A tryptophan on a beta strand, with a methionine and several valines nearby, is the landmark of this site on a bacterial cupin type-2 domain-containing protein. No experimental measurements went into this work: the structures and binding effects were all computed.

Target sequence: MKSLLAATLGLTLAAPAAFAQSMTLTQAEDRAGQVGSSDSFTGTAYVAPVFPPEMNDVSAGEVTFLPGARSAWHTHPAGQMLVVTHGTGWVQERGEPKQVMQAGDVVWCPPEIEHWHGATDSTSVTHYAIQANVDGSAVTWGEHVTDEEYAE

Starting minibinder, 93 residues: SEEEALEELREAIRRAEEYKKAGDIEPYVRNLADALILLIELALKFEGKADEEIEEIIEGIEDPQMKEAFEEFFEALKEPRKRRRERREEEEQ

Predicted complex (target, then binder):
């Protein structure tokens, strides 16, 4: 994210090398983020963009859900990859059992398959959400996930 | 350029595989996300011109779960290109 070049550095080697290496701080306000709309989320979800605004074919965000929070049911015209970085959450395809996702997991949501994702009732989760824009749109939002659906 | 982006994709995948093997979850998922993002850019921005190179890169992935994820995502990305072409053809009628 921090530019493709910066990704190569993430690495590294921060290598214990040895020494009094100073901490590095990347200022969050240089990547605007916001609380997800109540039209598309229940509870508190914080959504931060992963890319510079000039990427037309890609929508990618880093989403953190607080316990109890989740997206509405939705679809993506070209599918969606979720890449879980921290915590534990839930994901569900309509008509299928709810599943747990944890740090290190990858979830593939195929094109036009209705699903939701979010935190569990007692944990938070952070994940990347990565999808392509098709004709200017990356998502079609449906109805909120009810407390009854969420608890199942 | 196309070639630079392809090389970045190869490198992001290689790093993701190395970190996954090492059990270093955070750098694994970060490099995996970078690679998935590059896949979208290559598949859509270059409109199929990079497909053979992308397929070779995906075939070379050693981790079976990663390979399957990239295969499925790459195949799904071809559909937006097909619809765009079909709409142009219909508009020319």
């Amino acid at each position: 994210m921090k530019s493709l070049l910066a990704a190569t550095l993430g690495l590294t080697l921060a290598a214990p090398a040895a020494f009094a290496q100073s901490m590095t701080l990347t200022q969050a306000e240089d990547r605007a983020g916001q609380v997800g709309s109540s039209d598309s989320f229940t509870g508190t979800a914080y959504v931060a963009p992963v890319f510079p605004p000039e990427m037309n074919d890609v929508s990618a965000g880093e989403v953190t859900f607080l316990p109890g929070a989740r997206s509405a049911w939705h679809t993506h015209p070209a599918g969606q990859m979720l890449v879980v970085t921290h915590g534990t959450g839930w994901v569900q395809e309509r008509g299928e059992p709810k599943q747990v996702m944890q740090a290190g997991d990858v979830v593939w949501c195929p094109p036009e398959i209705e699903h939701w994702h979010g935190a569990t009732d007692s944990t938070s989760v952070t994940h990347y959400a990565i999808q392509a824009n098709v004709d200017g749109s990356a998502v079609t939002w449906g109805e909120h996930v009810t407390d009854e659906e969420y608890a199942e | 350029s196309e070639e630079e982006a392809l090389e970045e994709l190869r490198e992001a995948i290689r790093r993701a595989e190395e970190y996954k093997k090492a059990g270093d979850i955070e750098p694994y998922v970060r490099n995996l996300a970078d690679a998935l993002i590059l896949l979208i850019e290559l598949a859509l921005k270059f409109e199929g011109k990079a497909d053979e190179e992308i397929e070779e890169i995906i075939e070379g992935i050693e981790d079976p779960q990663m390979k399957e994820a990239f295969e499925e995502f790459f195949e799904a990305l071809k559909e937006p290109r097909k619809r765009r072409r079909e709409r142009r053809e219909e508009e020319e009628q």

The binder's helix 2 lay across the target's strands, touching Met81, Val83, Tyr128 and Ile130, while helix 4 covered the tryptophan, Trp108, and reached the loop holding Val134 and Asp135. Each round edited the current lead, initially this starting design, and was compared with it.

## Round 1: F73H and A76G

In helix 4, binder Phe73 rested on target Met81 and Trp108, and Ala76 on Trp108 and Pro111. The pair was flagged as probably binding far more loosely than the current lead. No reliable pose emerged. Histidine may have weakened the hydrophobic cover over Trp108, or glycine loosened the helix.

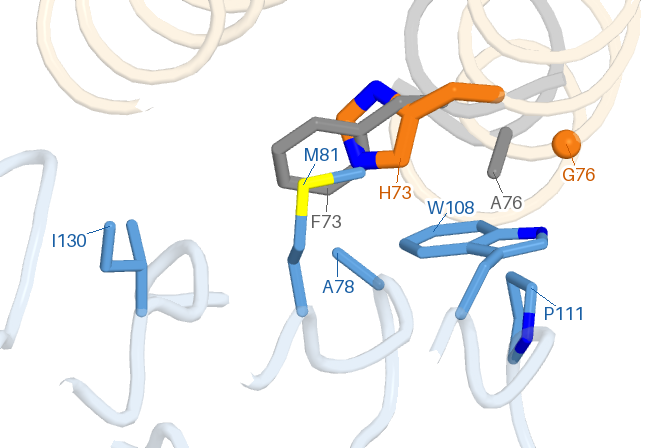
F73H and A76G near target Met81, Trp108 and Pro111, with old side chains gray, new ones orange and target residues blue. Each close-up shows one of several predicted models, with close polar atoms joined by dashes; the description keeps to bonds found in a majority of the models.

## Round 2: A33L and L38Q

In helix 2, binder Ala33 touched target Tyr128, while Leu38 had no consistent target contact. If these edits were made, the prediction ran, binding would be badly compromised. Leu33 still met Tyr128, but the binder shifted, losing contacts with target Ile130 and Gln131. Leucine may have acted as a wedge, though L38Q could have contributed.

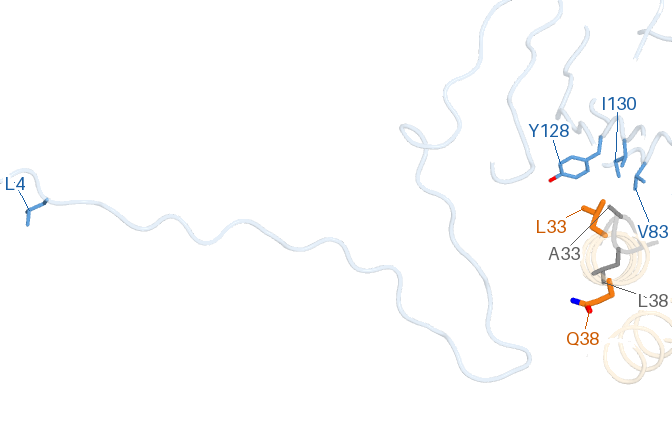
A33L and L38Q, with target Val83, Tyr128 and Ile130.

## Round 3: E26L and L36S

Binder Glu26 had no regular target partner, whereas Leu36, midway along helix 2, lay against target Met81 and Ile130. Following these edits, the binder was expected to hold much less tightly. It could not be placed reliably. Small, polar serine probably left that greasy patch uncovered, although it was never tried alone.

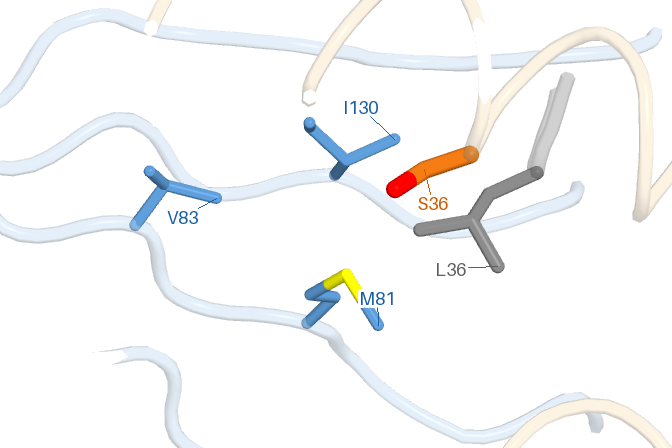
L36S beside target Met81, Val83 and Ile130.

## Round 4: L38I and L44R

Binder Leu38 stayed off the target, and Leu44, late in helix 2, leaned on target Asp57. Carrying both edits, the binder was severely impaired in predicted binding. Arginine near aspartate sounds attractive, but there was no dependable pose to show what either new residue did.

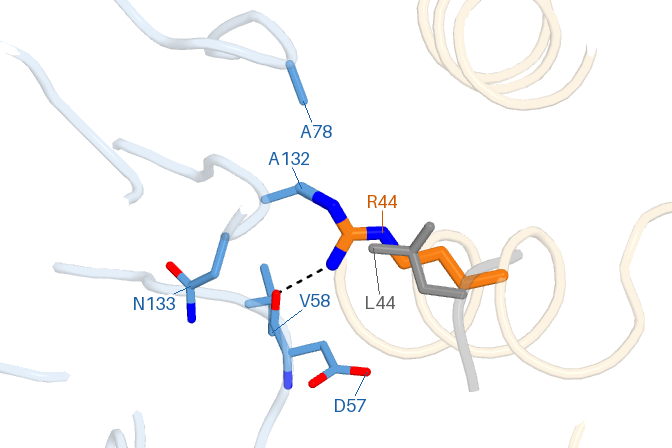
L44R with target Asp57, Val58 and Asn133.

## Round 5: E41A

Binder Glu41, in helix 2, only grazed target Met55 and Val58. The E41A variant was one to drop, computed to bind far worse. Ala41 made no lasting target contact, and losing such a light touch does not explain so large an effect.

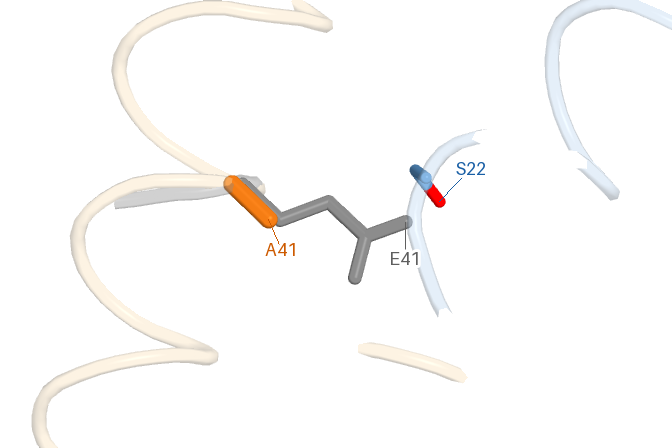
E41A, with the old binder laid onto the new pose and target Ser22 drawn.

## Round 6: L32W

Binder Leu32, in helix 2, sat against target Val83. As far as modelled binding went, L32W was highly detrimental. Trp32 reached target Met81 and Val106 instead, while binder Ile25, Ile37 and Ile40 lost target Ala103, Ile130 and Gln131, respectively. The bulky indole seemingly disturbed the seating of the whole helix.

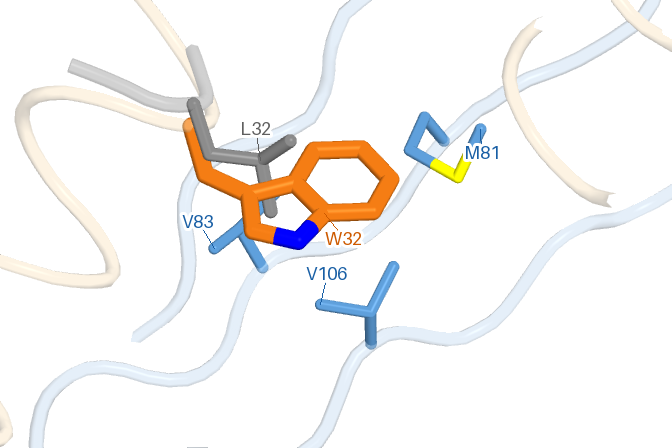
L32W among target Met81, Val83 and Val106.

## Round 7: A33Q and R83M

Binder Ala33 faced target Tyr128, and Arg83, in helix 4, brushed target Pro77 and Val134. The prediction flagged this pair as much looser than the current lead. No convincing pose resulted. Crowding at position 33 would fit round 2 as well, but each time a second edit clouded the reading.

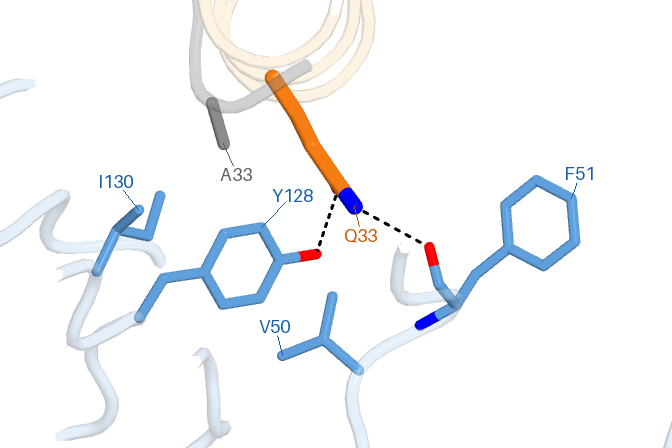
A33Q with target Phe51, Tyr128 and Ile130.

## Round 8: A69H

Binder Ala69, in helix 4, scarcely reached target Met81. With A69H made, binding was predicted to improve. His69 settled against target Met81 and Val106, suggesting that the ring filled space a methyl group had left empty. This variant became the current lead.

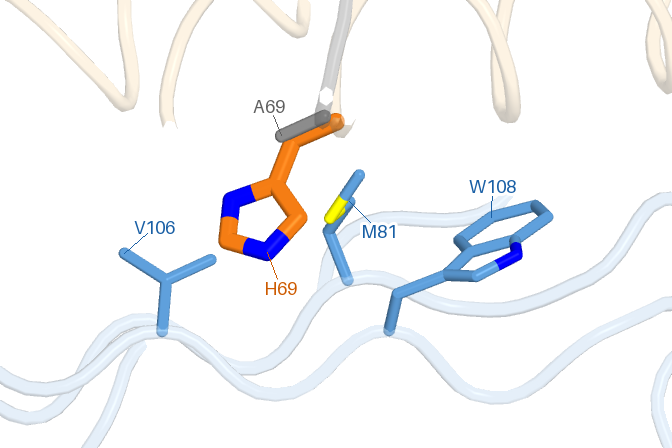
A69H beside target Met81, Val106 and Trp108.

## Round 9: V29I and F73R

Binder Val29, in helix 2, touched target Val83 and Thr85, while Phe73 covered Met81 and Trp108. Following these edits, the binder was expected to bind far less tightly than the His69 lead. Its placement became uncertain. Burying arginine's charge on a nonpolar patch was a plausible cause, though isoleucine's extra bulk may also have mattered.

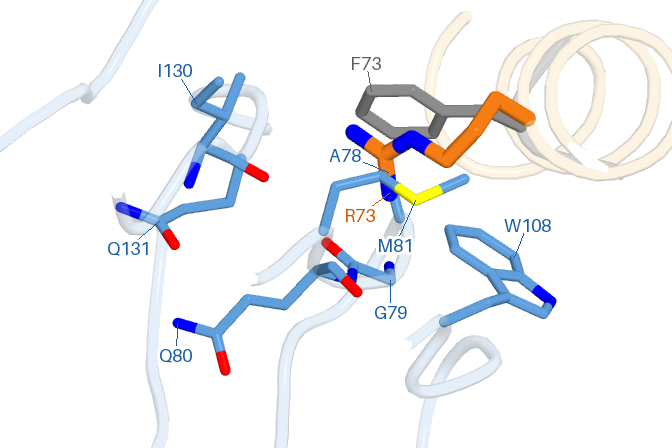
F73R laid onto the earlier design's pose, near target Met81, Trp108 and Ile130.

## Round 10: Y28L

Binder Tyr28, in helix 2, skimmed target Gly104 and Val106. Carrying Y28L, the binder was greatly impaired in computed binding. It had no trustworthy pose, which those faint contacts do not explain. Perhaps the ring supported the binder's own fold.

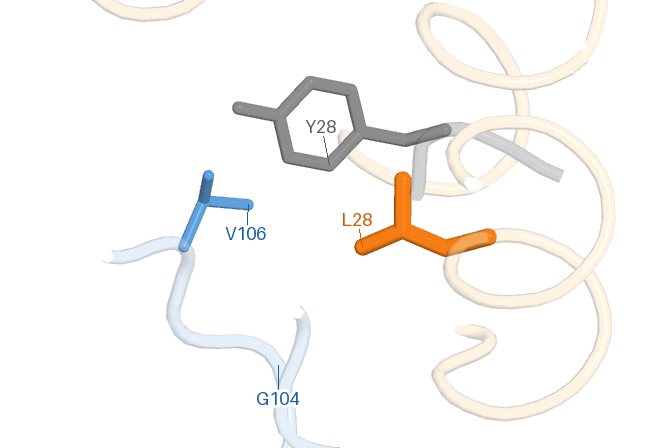
Y28L near target Gly104 and Val106.

## Round 11: L44R

Binder Leu44, resting on target Asp57, was now changed alone. The variant was dropped, with far worse predicted binding. Arg44 kept touching Asp57 and hydrogen-bonded to the backbone of target Asn133, but no salt bridge appeared. The new bond may not have repaid the cost of restraining and desolvating arginine, so this edit could have sufficed to sink round 4.

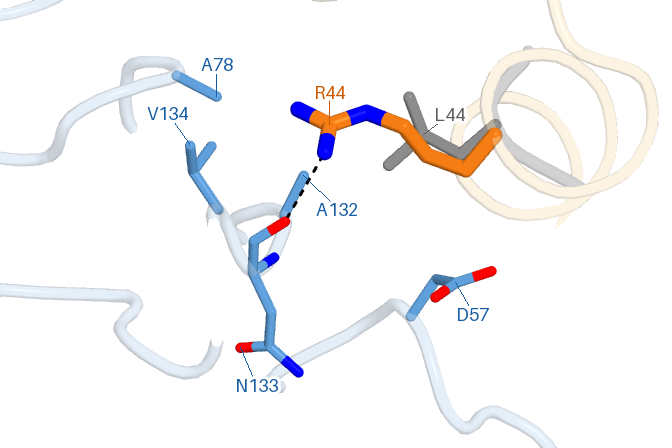
L44R with target Asp57, Asn133 and Val134.

## Round 12: V29N

Binder Val29 lay on target Val83 and Thr85. For predicted binding, V29N was strongly detrimental. Asn29 kept those neighbors and hydrogen-bonded to the backbone of target Val84, but binder Ile37 lost target Ile130, and Ile40 lost Asp57. Accommodating the amide probably cost packing farther along the helix.

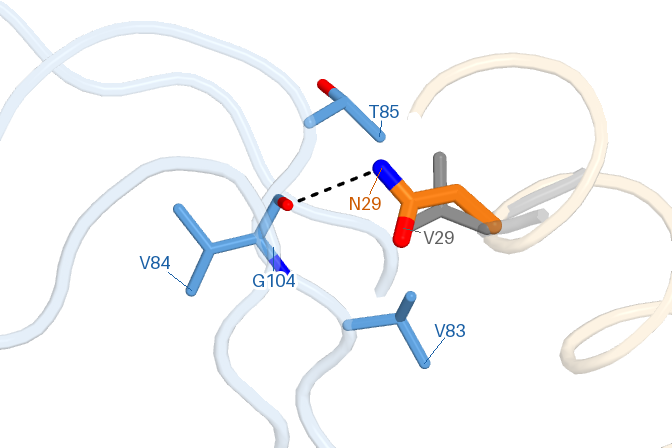
V29N against target Val83, Val84 and Thr85.

## Round 13: I40Y and E72V

Binder Ile40, in helix 2, nestled among target Asp57, Val58, Gln131 and Ala132, while Glu72, in helix 4, flanked target Trp108. This pair was flagged in the modelling as far looser than the current lead. No credible pose was found. Tyrosine may have been too large for that niche, but its effect could not be separated from E72V.

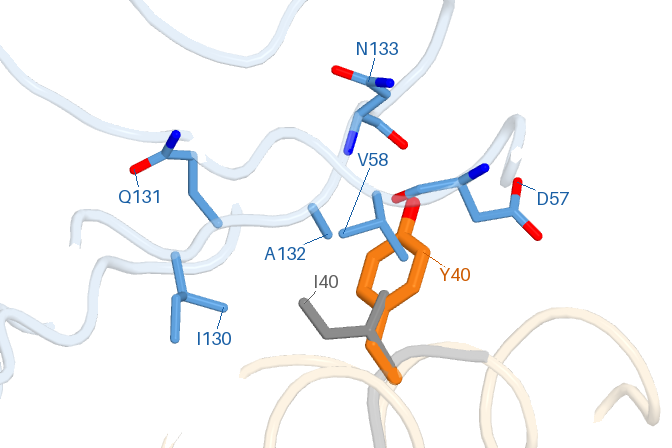
I40Y laid onto the earlier design's pose, among target Asp57, Val58, Gln131 and Ala132.

## Round 14: I37F

In the current lead, binder Ile37 of helix 2 touched target Met55, Val58, Ala60 and Ile130. With I37F made, binding was predicted to suffer, though less than in the earlier losses. Phe37 met target Phe51 instead, and binder Ile40 came away from target Asp57, Gln131 and Ala132. An aromatic partner apparently could not replace isoleucine's compact fit.

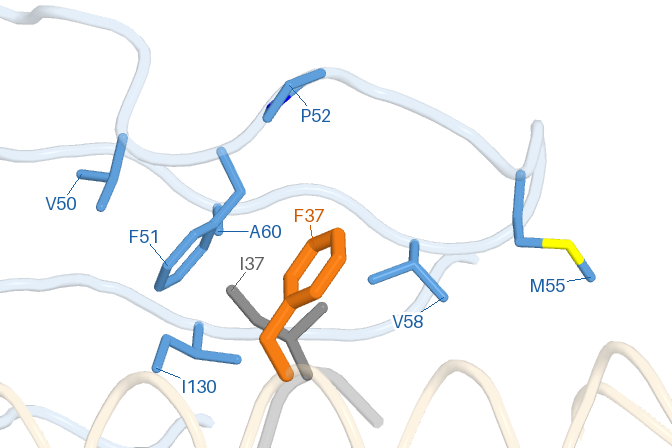
I37F with target Phe51, Met55, Val58, Ala60 and Ile130.

## Round 15: A5L and V29T

Binder Ala5, in helix 1, had no persistent target contact, and Val29 met target Val83 and Thr85. Following these edits, the binder was expected to bind more tightly, and both joined His69 in the current lead. Thr29 retained valine's contacts, while Leu5 stayed off the target. Unlike asparagine, threonine preserves valine's branched shape, and leucine might have steadied the fold, but neither edit could be credited alone.

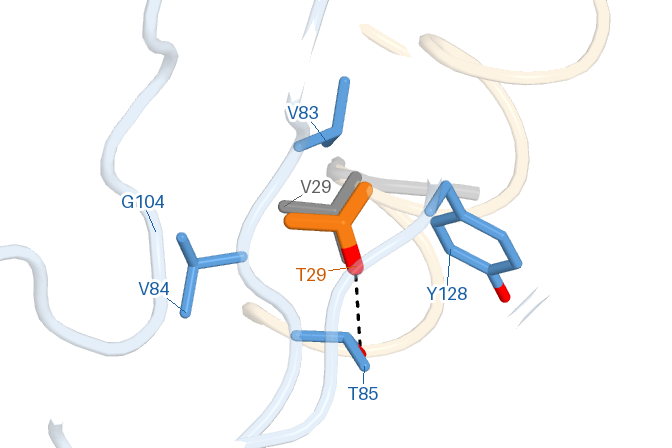
V29T beside target Val83, Val84 and Thr85.

## Round 16: E8A

Binder Glu8, in helix 1, lay outside the interface. The E8A variant brought no real gain or loss in predicted binding and was not kept. Ala8 did not engage the target either, which probably explains the indifference.

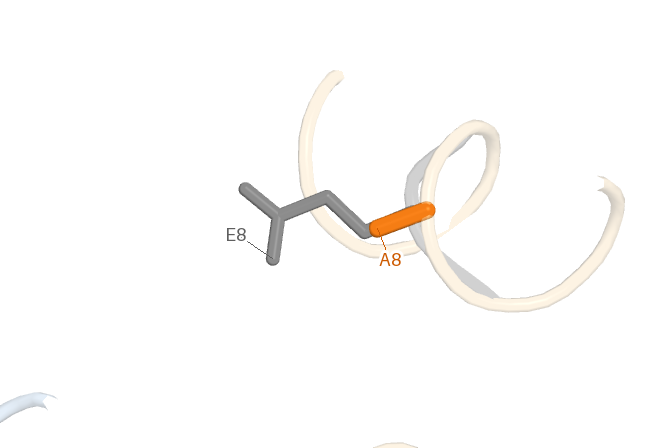
E8A, with no target residue close enough to draw.

## Round 17: L36F and E72A

Binder Leu36 contacted target Met81 and Ile130, and Glu72 touched Trp108. As far as computed binding went, the pair was about neutral, so the current lead stood. Phe36 kept leucine's partners and added target Val83, while Ala72 still met Trp108. Both edits may have been tolerated, or a gain from one may have offset a loss from the other.

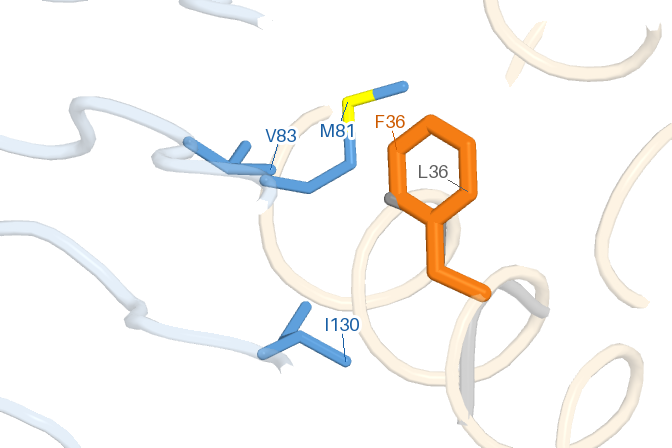
L36F among target Met81, Val83 and Ile130.

## The final design and what this target wants

The best design came from round 15, carrying A5L, V29T and A69H, and was predicted to bind far better than the start.

Final sequence: SEEELLEELREAIRRAEEYKKAGDIEPYTRNLADALILLIELALKFEGKADEEIEEIIEGIEDPQMKEHFEEFFEALKEPRKRRRERREEEEQ

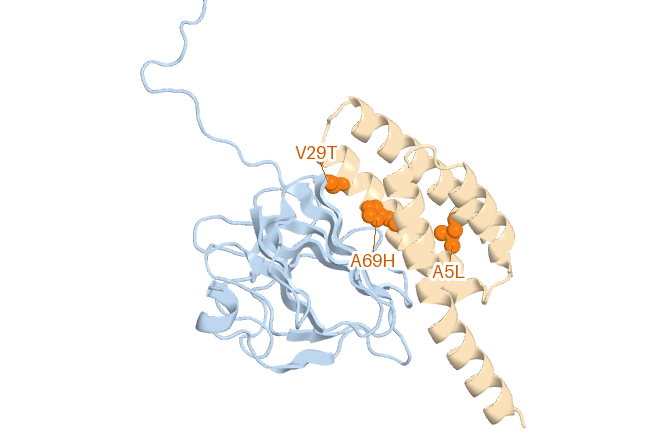
The final complex, with the target pale blue, the binder pale orange and the side chains changed by A5L, V29T and A69H as orange spheres.

The predictions favored a closely fitted, mostly nonpolar face on binder helix 2: Leu32 on target Val83, Ala33 on Tyr128, and Ile37 and Ile40 around Val58. Binder position 36 suited leucine, and possibly phenylalanine, over target Met81 and Ile130. Position 29 suited a small branched residue, valine or threonine.

On helix 4, they favored Phe73 and Ala76 against target Trp108, and His69 against Met81 and Val106, the only gain traced to a single edit. In the confidently modelled final interface, binder Arg84 and Arg87 also formed salt bridges with target Asp57 and Asp135, respectively.

They argued against bulky rings at binder positions 32 and 37 and, less certainly because the edits were paired, against enlarging 33 or 40 or making 36 or 73 polar. Asn29 and Arg44 were disfavored despite their new hydrogen bonds, and Tyr28 and Glu41 were best kept, however light their contacts had looked.